Reshaping an antibody Fv against a RelE/ParE family toxin

The binder covered a stretch of helices, an adjoining strand edge and part of the tail of a type II toxin-antitoxin system RelE/ParE family toxin from Lactobacillales. Every structure and binding effect described here was computed, not measured.

Target sequence: MEYEFELTEKANNDIEGILYYLSKELMTPKSATHFMDALMKGFNRICTFPESGEVLDNKFVLTDMIRRVLVGRYVIYYLIMKRQKRILILRVSHELRDVRNILQHTKFNIEESSSMLLV

Starting Fv: VH: DVQLVESGGGLVQPGGSRKLSCAASGFFFQFRPMHWVRQAPEMGLEWVAYINSLGTKKYYGDTVKGRFTISRDNPKNTLFLQMTSLRSEDTAMYYCARSRGTGSFNDSGFHYWGQGTSVTVSS VL: NIMLTQSPSSLAVSAGERVTMSCKSTQSLLDSENKKNALAWYQQKPGQSPKLLIYWASTRNSGVPDRFTGSGSGTDFTLTINSVQPEDLAVYYCHQYKGVFTFGGGTKLEIK

Modelled complex:
């Protein structure tokens, strides 16, 4: 069964902040559209190849299973929920941000996502 | 602010077809699963269909399976419900809805609903 | 499918009164992974779409007044309105999302 992605509230807020920044810096809709298209392709690739992302170093994170992939100039941090066939998108950040700062303040909402729509 | 606006309802003869639309704004539509829910006159609410963010997974209620098709156009922020072989029991107000949760999957019910579009199946 | 039965089908009360209404399921709504009951409550005022009040049986949605309280577990659930206001005139629906989504038949609340 194919994996499906879901965004945490924190990841959603990250994306909103990036879009605001891109809109402010570039006076055109093309930058925001390009970012959103690239991000969607990134999420789809993660759902297809969940284990392709780099596993993060233990001393900087709360769990060994957090992974990351680079999409353009941004990094997607995610968790694989193998039993549920789900990818939890934890954060989206610029590639230069300190990973410890990003992940130490991330609130994981895994219990909110584990009883999803049945089919 | 989140808005969902349905359109395309109306009067249809039994056996007929109709395509409903739901225009979405105020959120990242392409990252959210979407649902159709209907409410028959003098009856309760019934879940109709689900589509995931990519449109690769679609699920239907037993009463509409094989007759209805859910779809989406992510660039246009639009959700659709193609209905065929309509019956009198399909007469209802049709709502598009989005889950409350922080992720793509609903773990908390439907936080956002449109105004609805009415479909009447009558000869 | 998991069926939901709401009772009473309707009731009328005076403003300021405490109201309770019931939702019973044919199967336990306890989600073993979340350790929460997969039940939501909606308010539908005349001419409007449903509005989410409560999810996970007892968690109030953002912006919902604290006079609305959800309780119960397993197969028996209750929505309580501690001090009913005139604007609470509505039909109240329960909804389970443990199985294929189903809704209760509704409880109509009238204010005298």
């Amino acid at each position: 069964m194919e994996y499906e992605f879901e965004l945490t509230e924190k990841a959603n807020n990250d994306i909103e902040g990036i879009l605001y920044y891109l809109s402010k810096e570039l006076m055109t809709p093309k930058s925001a559209t390009h970012f959103m298209d690239a991000l969607m392709k990134g999420f789809n690739r993660i759902c297809t190849f969940p284990e392709s992302g780099e596993v993060l170093d233990n001393k900087f994170v709360l769990t060994d299973m957090i992974r990351r992939v680079l999409v353009g100039r941004y990094v997607i941090y995610y968790l694989i929920m193998k039993r549920q066939k789900r990818i939890l998108i934890l954060r989206v950040s610029h590639e230069l941000r300190d990973v410890r700062n990003i992940l130490q303040h991330t609130k994981f909402n895994i219990e909110e996502s584990s009883s999803m729509l049945l089919v | 602010d989140v808005q969902l606006v349905e359109s395309g309802g109306g009067l249809v003869q039994p056996g007929g077809s109709r395509k409903l639309s739901c225009a979405a704004s105020g959120f990242f539509f392409q990252f959210r699963p979407m649902h159709w829910v209907r409410q028959a006159p003098e009856m309760g609410l019934e879940w109709v269909a689900y589509i995931n963010s990519l449109g690769t997974k679609k699920y239907y209620g037993d009463t509409v399976k094989g007759r209805f098709t859910i779809s989406r156009d992510n660039p246009k922020n639009t959700l659709f419900l193609q209905m065929t072989s309509l019956r009198s029991e399909d007469t209802a107000m049709y709502y598009c809805a989005r889950s409350r949760g922080t992720g793509s999957f609903n773990d908390s019910g439907f936080h956002y609903w449109g105004q609805g579009t009415s479909v009447t199946v009558s000869s | 499918n998991i069926m939901l039965t709401q009772s009473p089908s309707s009731l009328a009360v005076s403003a300021g009164e405490r109201v309770t209404m019931s939702c019973k399921s044919t199967q336990s709504l306890l989600d073993s992974e979340n350790k929460k009951n997969a039940l939501a409550w909606y308010q539908q005022k005349p001419g409007q779409s449903p509005k989410l009040l409560i999810y996970w049986a007892s968690t109030r949605n953002s912006g919902v007044p604290d006079r609305f309280t959800g309780s119960g577990s397993g197969t028996d659930f209750t929505l309580t309105i501690n001090s009913v206001q005139p604007e609470d005139l509505a039909v109240y629906y329960c909804h389970q999302y443990k199985g294929v989504f189903t809704f209760g038949g509704g409880t109509k609340l009238e204010i005298k």

Numbering runs sequentially along each chain. Binder residues are labelled heavy-chain or light-chain, and unlabelled residues belong to the target. The starting design served as the initial running best.

The first mutant combined heavy-chain Phe31Trp and Ser53Asp with light-chain Glu33Gly and Tyr97Phe. Heavy-chain Phe31 had nestled among target Phe5, Leu7, Ile15, Met36, Leu39, Met40 and Phe43, and heavy-chain Ser53 against Phe5. Light-chain Glu33 had bonded to Arg83 and Gln84, while light-chain Tyr97 grazed Met116. The change was predicted to hurt binding badly. No reliable pose emerged; crowding, misplaced charge or the lost salt bridge could each have contributed.

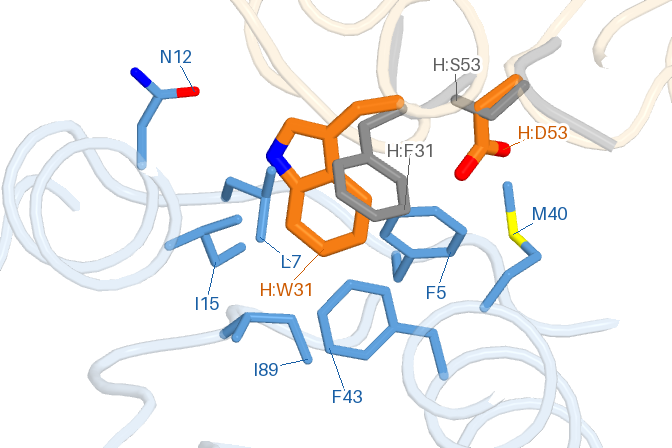
Heavy-chain Phe31Trp and Ser53Asp on the earlier pose near target Phe5, Ile15 and Phe43, with old side chains gray, new ones orange and target residues blue. In every panel, a dashed line is a polar contact in that particular model; a bond that most other predictions lack is treated as absent in the text.

Heavy-chain Gln30Trp and light-chain Phe101Val replaced residues that had brushed Met36 and Met40, and Leu117, respectively. With these swaps, the target was expected to find the Fv a looser partner. Its placement became uncertain, which such faint original contacts did not explain.

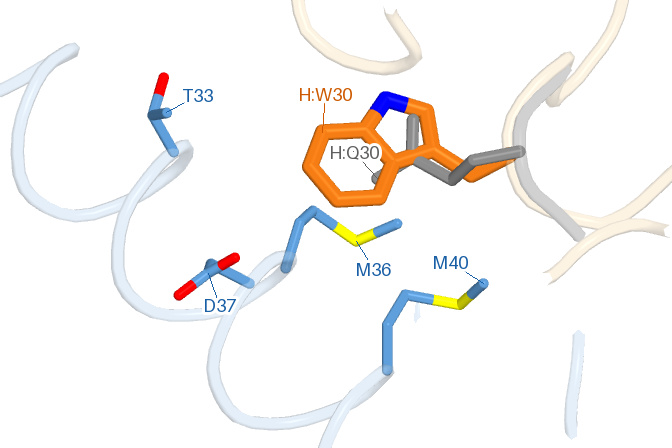
Heavy-chain Gln30Trp beside target Met36, Asp37 and Met40.

Heavy-chain Phe28Lys came with heavy-chain Asn106Gln. The phenylalanine had lain against Asn12, Ile15, Glu16, Leu19 and Met36; the asparagine had skimmed Met116 and Leu117. Incorporating both reduced predicted affinity sharply. No dependable pose remained, plausibly because lysine covered that largely greasy helix surface poorly.

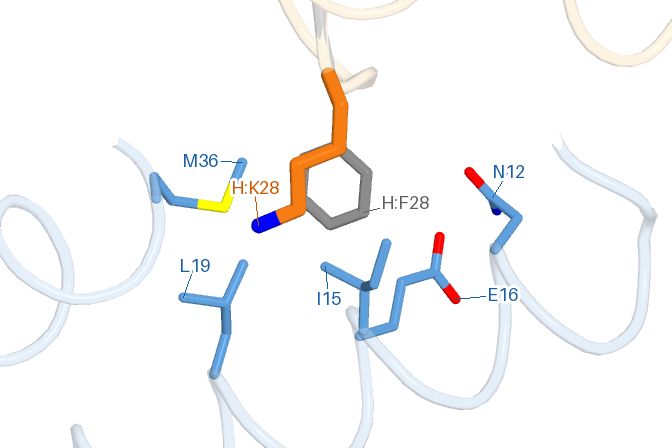
Heavy-chain Phe28Lys on the earlier pose, near target Ile15, Leu19 and Met36.

Heavy-chain Lys57Arg altered a residue that had hydrogen-bonded to the Glu2 backbone and formed a salt bridge with Glu4, while light-chain Trp56His altered one grazing Glu112. The variant showed essentially unchanged predicted binding. Arginine kept both bonds, suggesting that either positive side chain could serve, although heavy-chain Tyr59 left Val119.

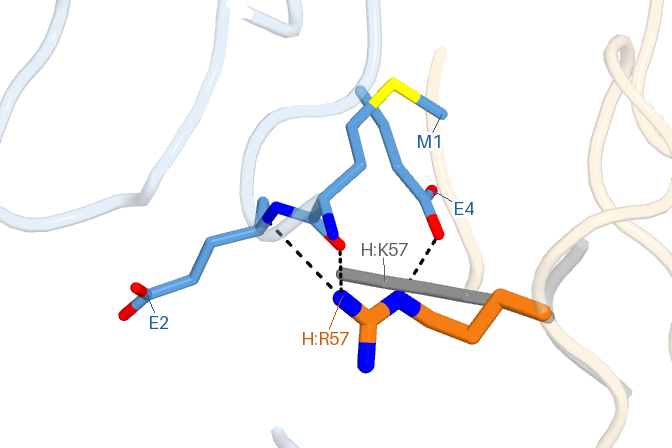
Heavy-chain Lys57Arg beside target Glu2 and Glu4.

Heavy-chain Ser53Asp returned with heavy-chain Thr56Ser, at positions that had rested on Phe5 and brushed Glu2, respectively. This form performed far worse than the running best in the prediction. It found no credible pose. The other swap being mild, a carboxylate beside nonpolar Phe5 was the likelier cause.

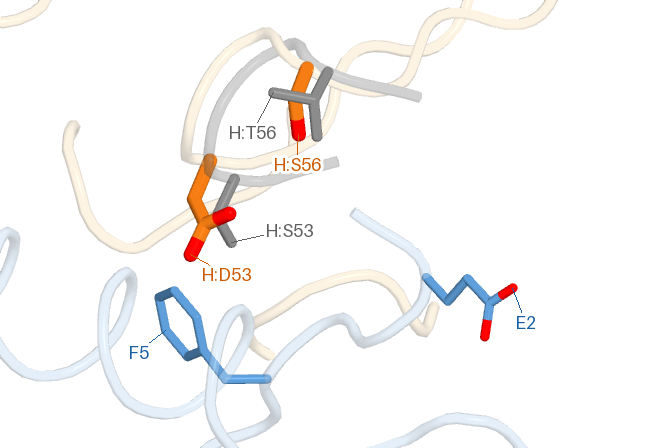
Heavy-chain Ser53Asp and Thr56Ser near target Phe5 and Glu2.

Next came heavy-chain Ser53Ala and Ser108Lys with light-chain Ser32Thr and Asn34Tyr. Heavy-chain Ser53 had touched Phe5, light-chain Asn34 had skimmed the tail around Ser114, and the others had no lasting contact. The change was predicted to help binding, and all four swaps entered the running best. The pose shifted: alanine stayed on Phe5 and tyrosine packed against Met116, while heavy-chain Tyr59 lost Val119 and light-chain Asp31 lost Ser115. Better nonpolar packing may have helped, but no swap was isolated.

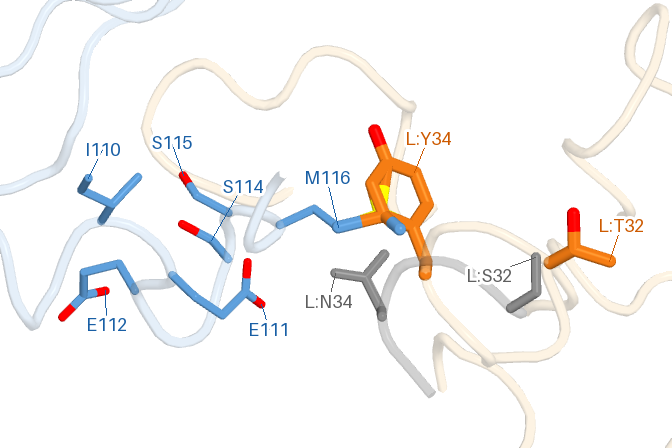
Light-chain Asn34Tyr and Ser32Thr near target Ser114, Ser115 and Met116.

Heavy-chain Phe31Val and Lys57Arg changed the ring in the hydrophobic pocket and the salt-bridge partner of Glu4. The target was expected to find this mutant a looser partner. In a shifted pose, valine reached only Phe5 and Leu7, and heavy-chain Phe28 and Leu54 lost Met36 and Met40, respectively. Arginine kept the bridge and had seemed harmless earlier, so an underfilled pocket was the probable cause.

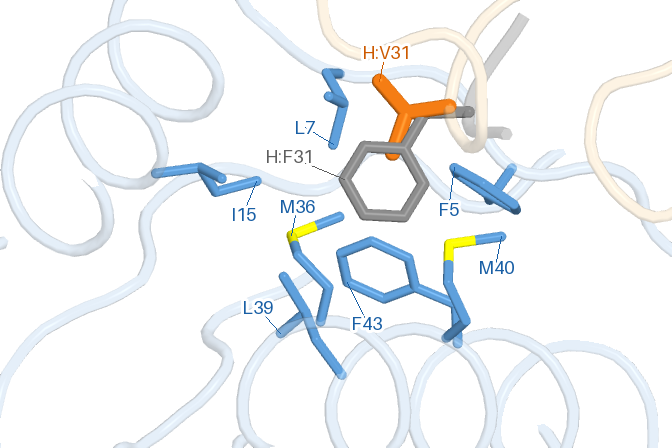
Heavy-chain Phe31Val among target Phe5, Leu7, Met36 and Phe43.

Heavy-chain Phe31Arg, Tyr50Lys, Tyr59Ile and Gly103Leu replaced, in order, the pocket ring, a hydrogen-bond partner of Glu4, a residue now without steady contact and one grazing Glu6. Incorporating them greatly reduced modelled affinity. The Fv could not be placed reliably, and burying a charge in the pocket seemed the most obvious liability.

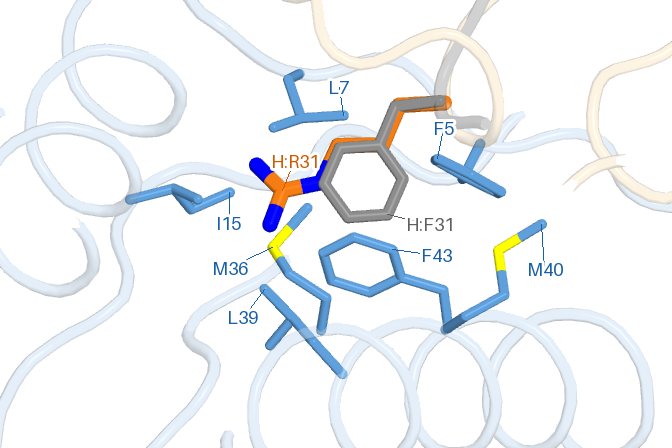
Heavy-chain Phe31Arg on the earlier pose, among target Phe5, Leu39 and Phe43.

Heavy-chain Gly103Val, at the position brushing Glu6, was paired with the reversion Lys108Ser at a heavy-chain position without steady contact. The variant showed poorer predicted binding. Valine only grazed Glu6 and Ser114, the pose moved, and light-chain Glu33 stopped packing on Arg83. A branched side chain may have constrained the loop.

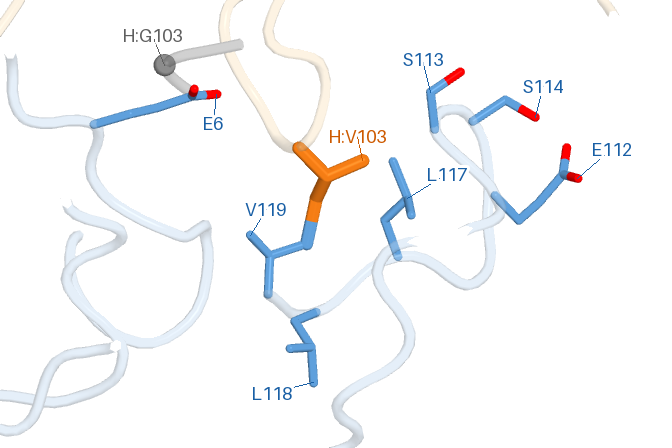
Heavy-chain Gly103Val near target Glu6 and Ser114, with the old binder laid onto the new pose.

Heavy-chain Phe28Ser, Asn52Gln, Lys57Tyr and Phe105His replaced the ring on the helix, the lysine bridging to Glu4 and two residues that by now only brushed Glu4. Against the target, this form was computed to perform far worse than the running best. No trustworthy pose was found, perhaps because hydrophobic cover and charge pairing disappeared together.

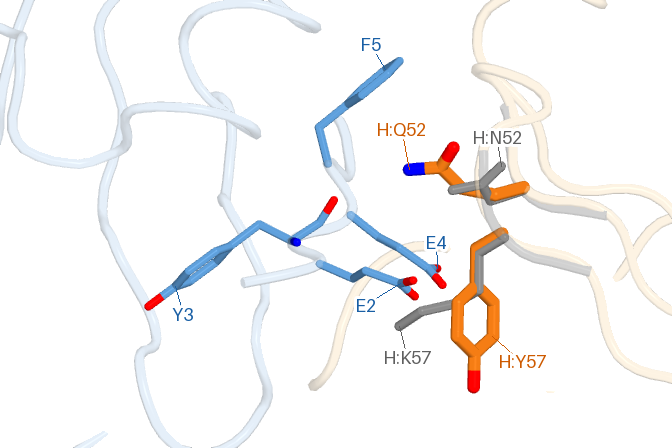
Heavy-chain Lys57Tyr and Asn52Gln on the earlier pose, near target Glu2 and Glu4.

Heavy-chain Gly103Ser and Phe105Pro changed residues lightly touching Glu6 and Glu4, respectively. The change was predicted to be about neutral for binding. Serine grazed Glu9, proline grazed Glu6, and heavy-chain Thr102 gained packing on Thr8. The phenylalanine had apparently contributed little in this pose.

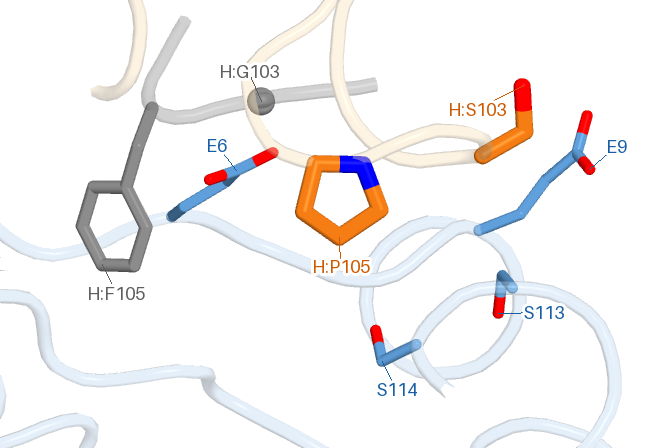
Heavy-chain Phe105Pro and Gly103Ser near target Glu6 and Glu9, with the old binder laid onto the new pose.

Heavy-chain Phe31Tyr, Thr56Leu, Gly101Met and Ser104Phe altered the pocket ring, a residue skimming Glu2 and two without lasting contact. The target was expected to find this Fv a looser partner. The pose shifted, and tyrosine hydrogen-bonded to Glu16 but lost Phe5, Leu39 and Phe43. Methionine met Glu9 and heavy-chain Arg32 bridged to Glu16, while heavy-chain Phe28 lost Asn12, Ile15 and Glu16. The new polar bonds apparently did not repay the lost packing.

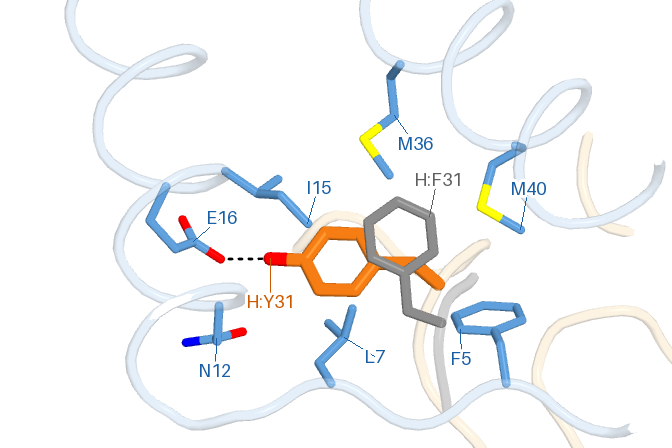
Heavy-chain Phe31Tyr near target Ile15, Glu16 and Met36.

Heavy-chain Leu54Phe, Lys57Ser and Gly103Asp accompanied light-chain Tyr34Asp. The leucine had packed on Phe5, Met40 and Asn44, the lysine had paired with Glu4, the glycine had brushed Glu6, and the tyrosine had rested on Met116. Incorporating these swaps cut predicted affinity severely. No reliable pose survived; adding negative charge while removing positive charge probably suited the acidic strand poorly.

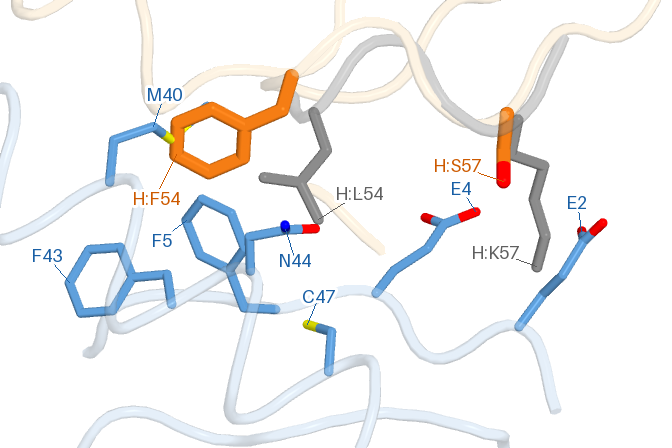
Heavy-chain Leu54Phe and Lys57Ser on the earlier pose, near target Glu4, Met40 and Asn44.

Heavy-chain Arg100Leu, Gly101Asp and Phe105Arg came with light-chain Lys35Gln. Of the old residues, only the phenylalanine had even grazed the target, at Glu4. The variant showed poorer computed binding. None of the new residues made steady contact, so the contacts offered no explanation.

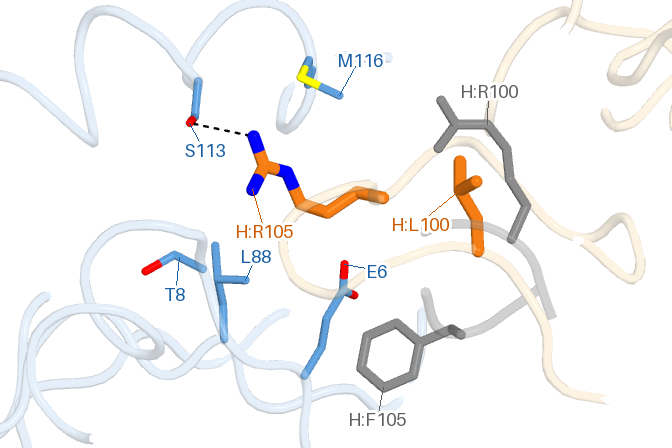
Heavy-chain Phe105Arg and Arg100Leu with target Glu6, Thr8 and Met116, the old binder laid onto the new pose.

Heavy-chain Ala53Phe, Ser104Tyr and Lys108Arg were joined by light-chain Tyr55Phe in the framework. Only the alanine had held a steady contact, with Phe5. This form was predicted to perform far worse than the running best. Its pose was unresolved, and the damage could not be assigned to any one swap.

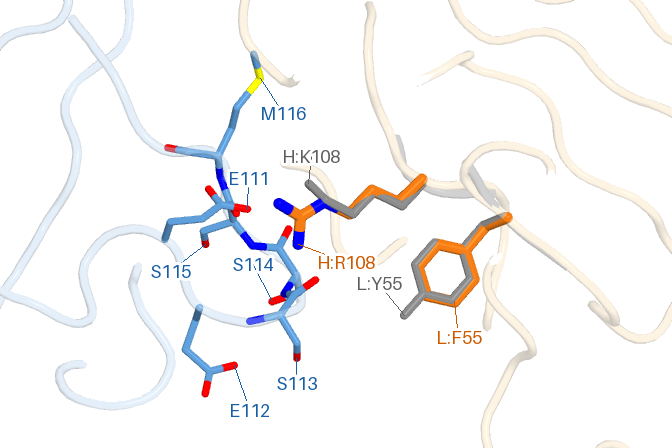
Heavy-chain Lys108Arg and light-chain Tyr55Phe on the earlier pose, with target Glu111 through Met116.

Heavy-chain Ala53Trp and Phe105Ile replaced the small residue on Phe5 and the ring brushing Glu4. The change was predicted to help binding greatly, and this mutant became the running best. Tryptophan packed against Phe5, Met40, Phe43 and Asn44, and isoleucine against Glu4, Phe5, Glu6 and Arg86. Heavy-chain Ser104 gained hydrogen bonds to Glu4 and the Phe5 backbone. Heavy-chain Lys57 switched its bridge from Glu4 to Glu2, while heavy-chain Tyr50 released Glu4 and heavy-chain Leu54 released Met40. Fuller hydrophobic cover and closer strand pairing probably both mattered. The earlier loss with phenylalanine at heavy-chain position 53 may have reflected its different shape or its companion swaps.

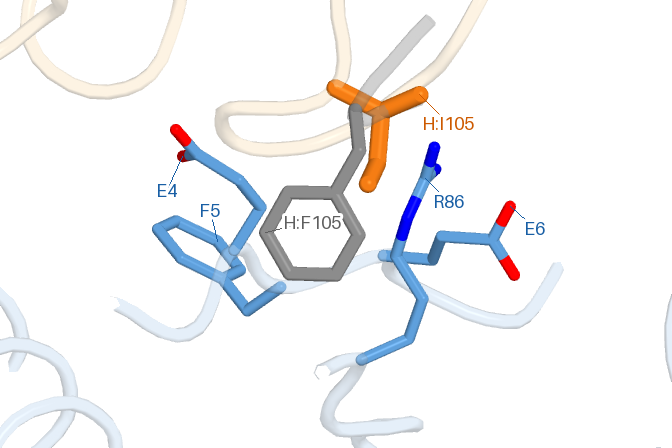
Heavy-chain Phe105Ile near target Glu4, Phe5, Glu6 and Arg86, with the old binder laid onto the new pose.

Heavy-chain Gln30His, Leu54Tyr and Ser104Met were combined with light-chain Lys36Ile. The glutamine had packed on Met36 and Met40, the leucine on Asn44, the serine had bonded to Glu4 and Phe5, and the lysine had skimmed Ser115. The target was expected to find this mutant a much looser partner. No dependable pose emerged, possibly because methionine lacked the hydroxyl and was too large for the close strand contact.

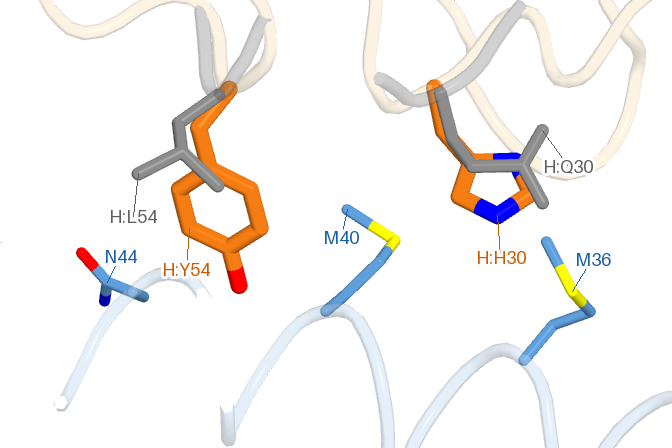
Heavy-chain Gln30His and Leu54Tyr on the earlier pose, near target Met36, Met40 and Asn44.

The best design overall carried heavy-chain Ser53Trp, Phe105Ile and Ser108Lys with light-chain Ser32Thr and Asn34Tyr. It was predicted to bind far better than the start, with a confidently modelled interface.

Final Fv: VH: DVQLVESGGGLVQPGGSRKLSCAASGFFFQFRPMHWVRQAPEMGLEWVAYINWLGTKKYYGDTVKGRFTISRDNPKNTLFLQMTSLRSEDTAMYYCARSRGTGSINDKGFHYWGQGTSVTVSS VL: NIMLTQSPSSLAVSAGERVTMSCKSTQSLLDTEYKKNALAWYQQKPGQSPKLLIYWASTRNSGVPDRFTGSGSGTDFTLTINSVQPEDLAVYYCHQYKGVFTFGGGTKLEIK

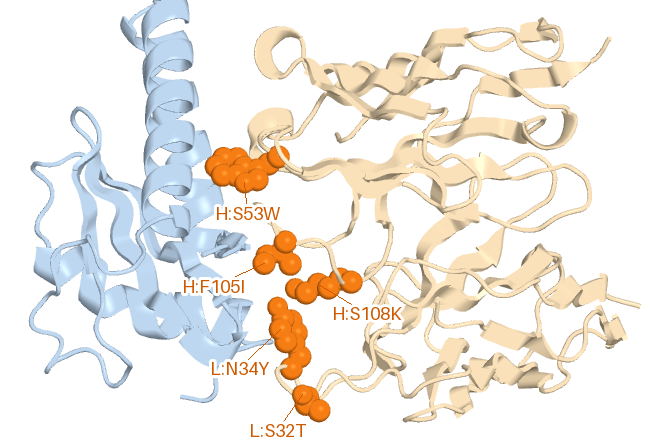
The whole final complex, with the target pale blue, the binder pale orange and side chains differing from the start as orange spheres.

The predictions favored aromatic cover of the target's hydrophobic face: heavy-chain Phe28 on Ile15, Leu19 and Met36, heavy-chain Phe31 among Phe5, Met36, Leu39, Met40 and Phe43, and heavy-chain Trp53 alongside. At the strand edge they favored a small hydrogen-bonding residue at heavy-chain 104, isoleucine at heavy-chain 105 and a positive charge at heavy-chain 57, facing Glu2 or Glu4. In the final model, heavy-chain Thr102 also bonded to the Leu7 backbone, and heavy-chain Asp107 and light-chain Tyr34 held Arg86. The predictions disfavored replacing heavy-chain Phe28 or Phe31, putting an acid beside Phe5, and adding bulk at heavy-chain 54, 103 or 104, although each warning rested on mutants carrying more than one swap.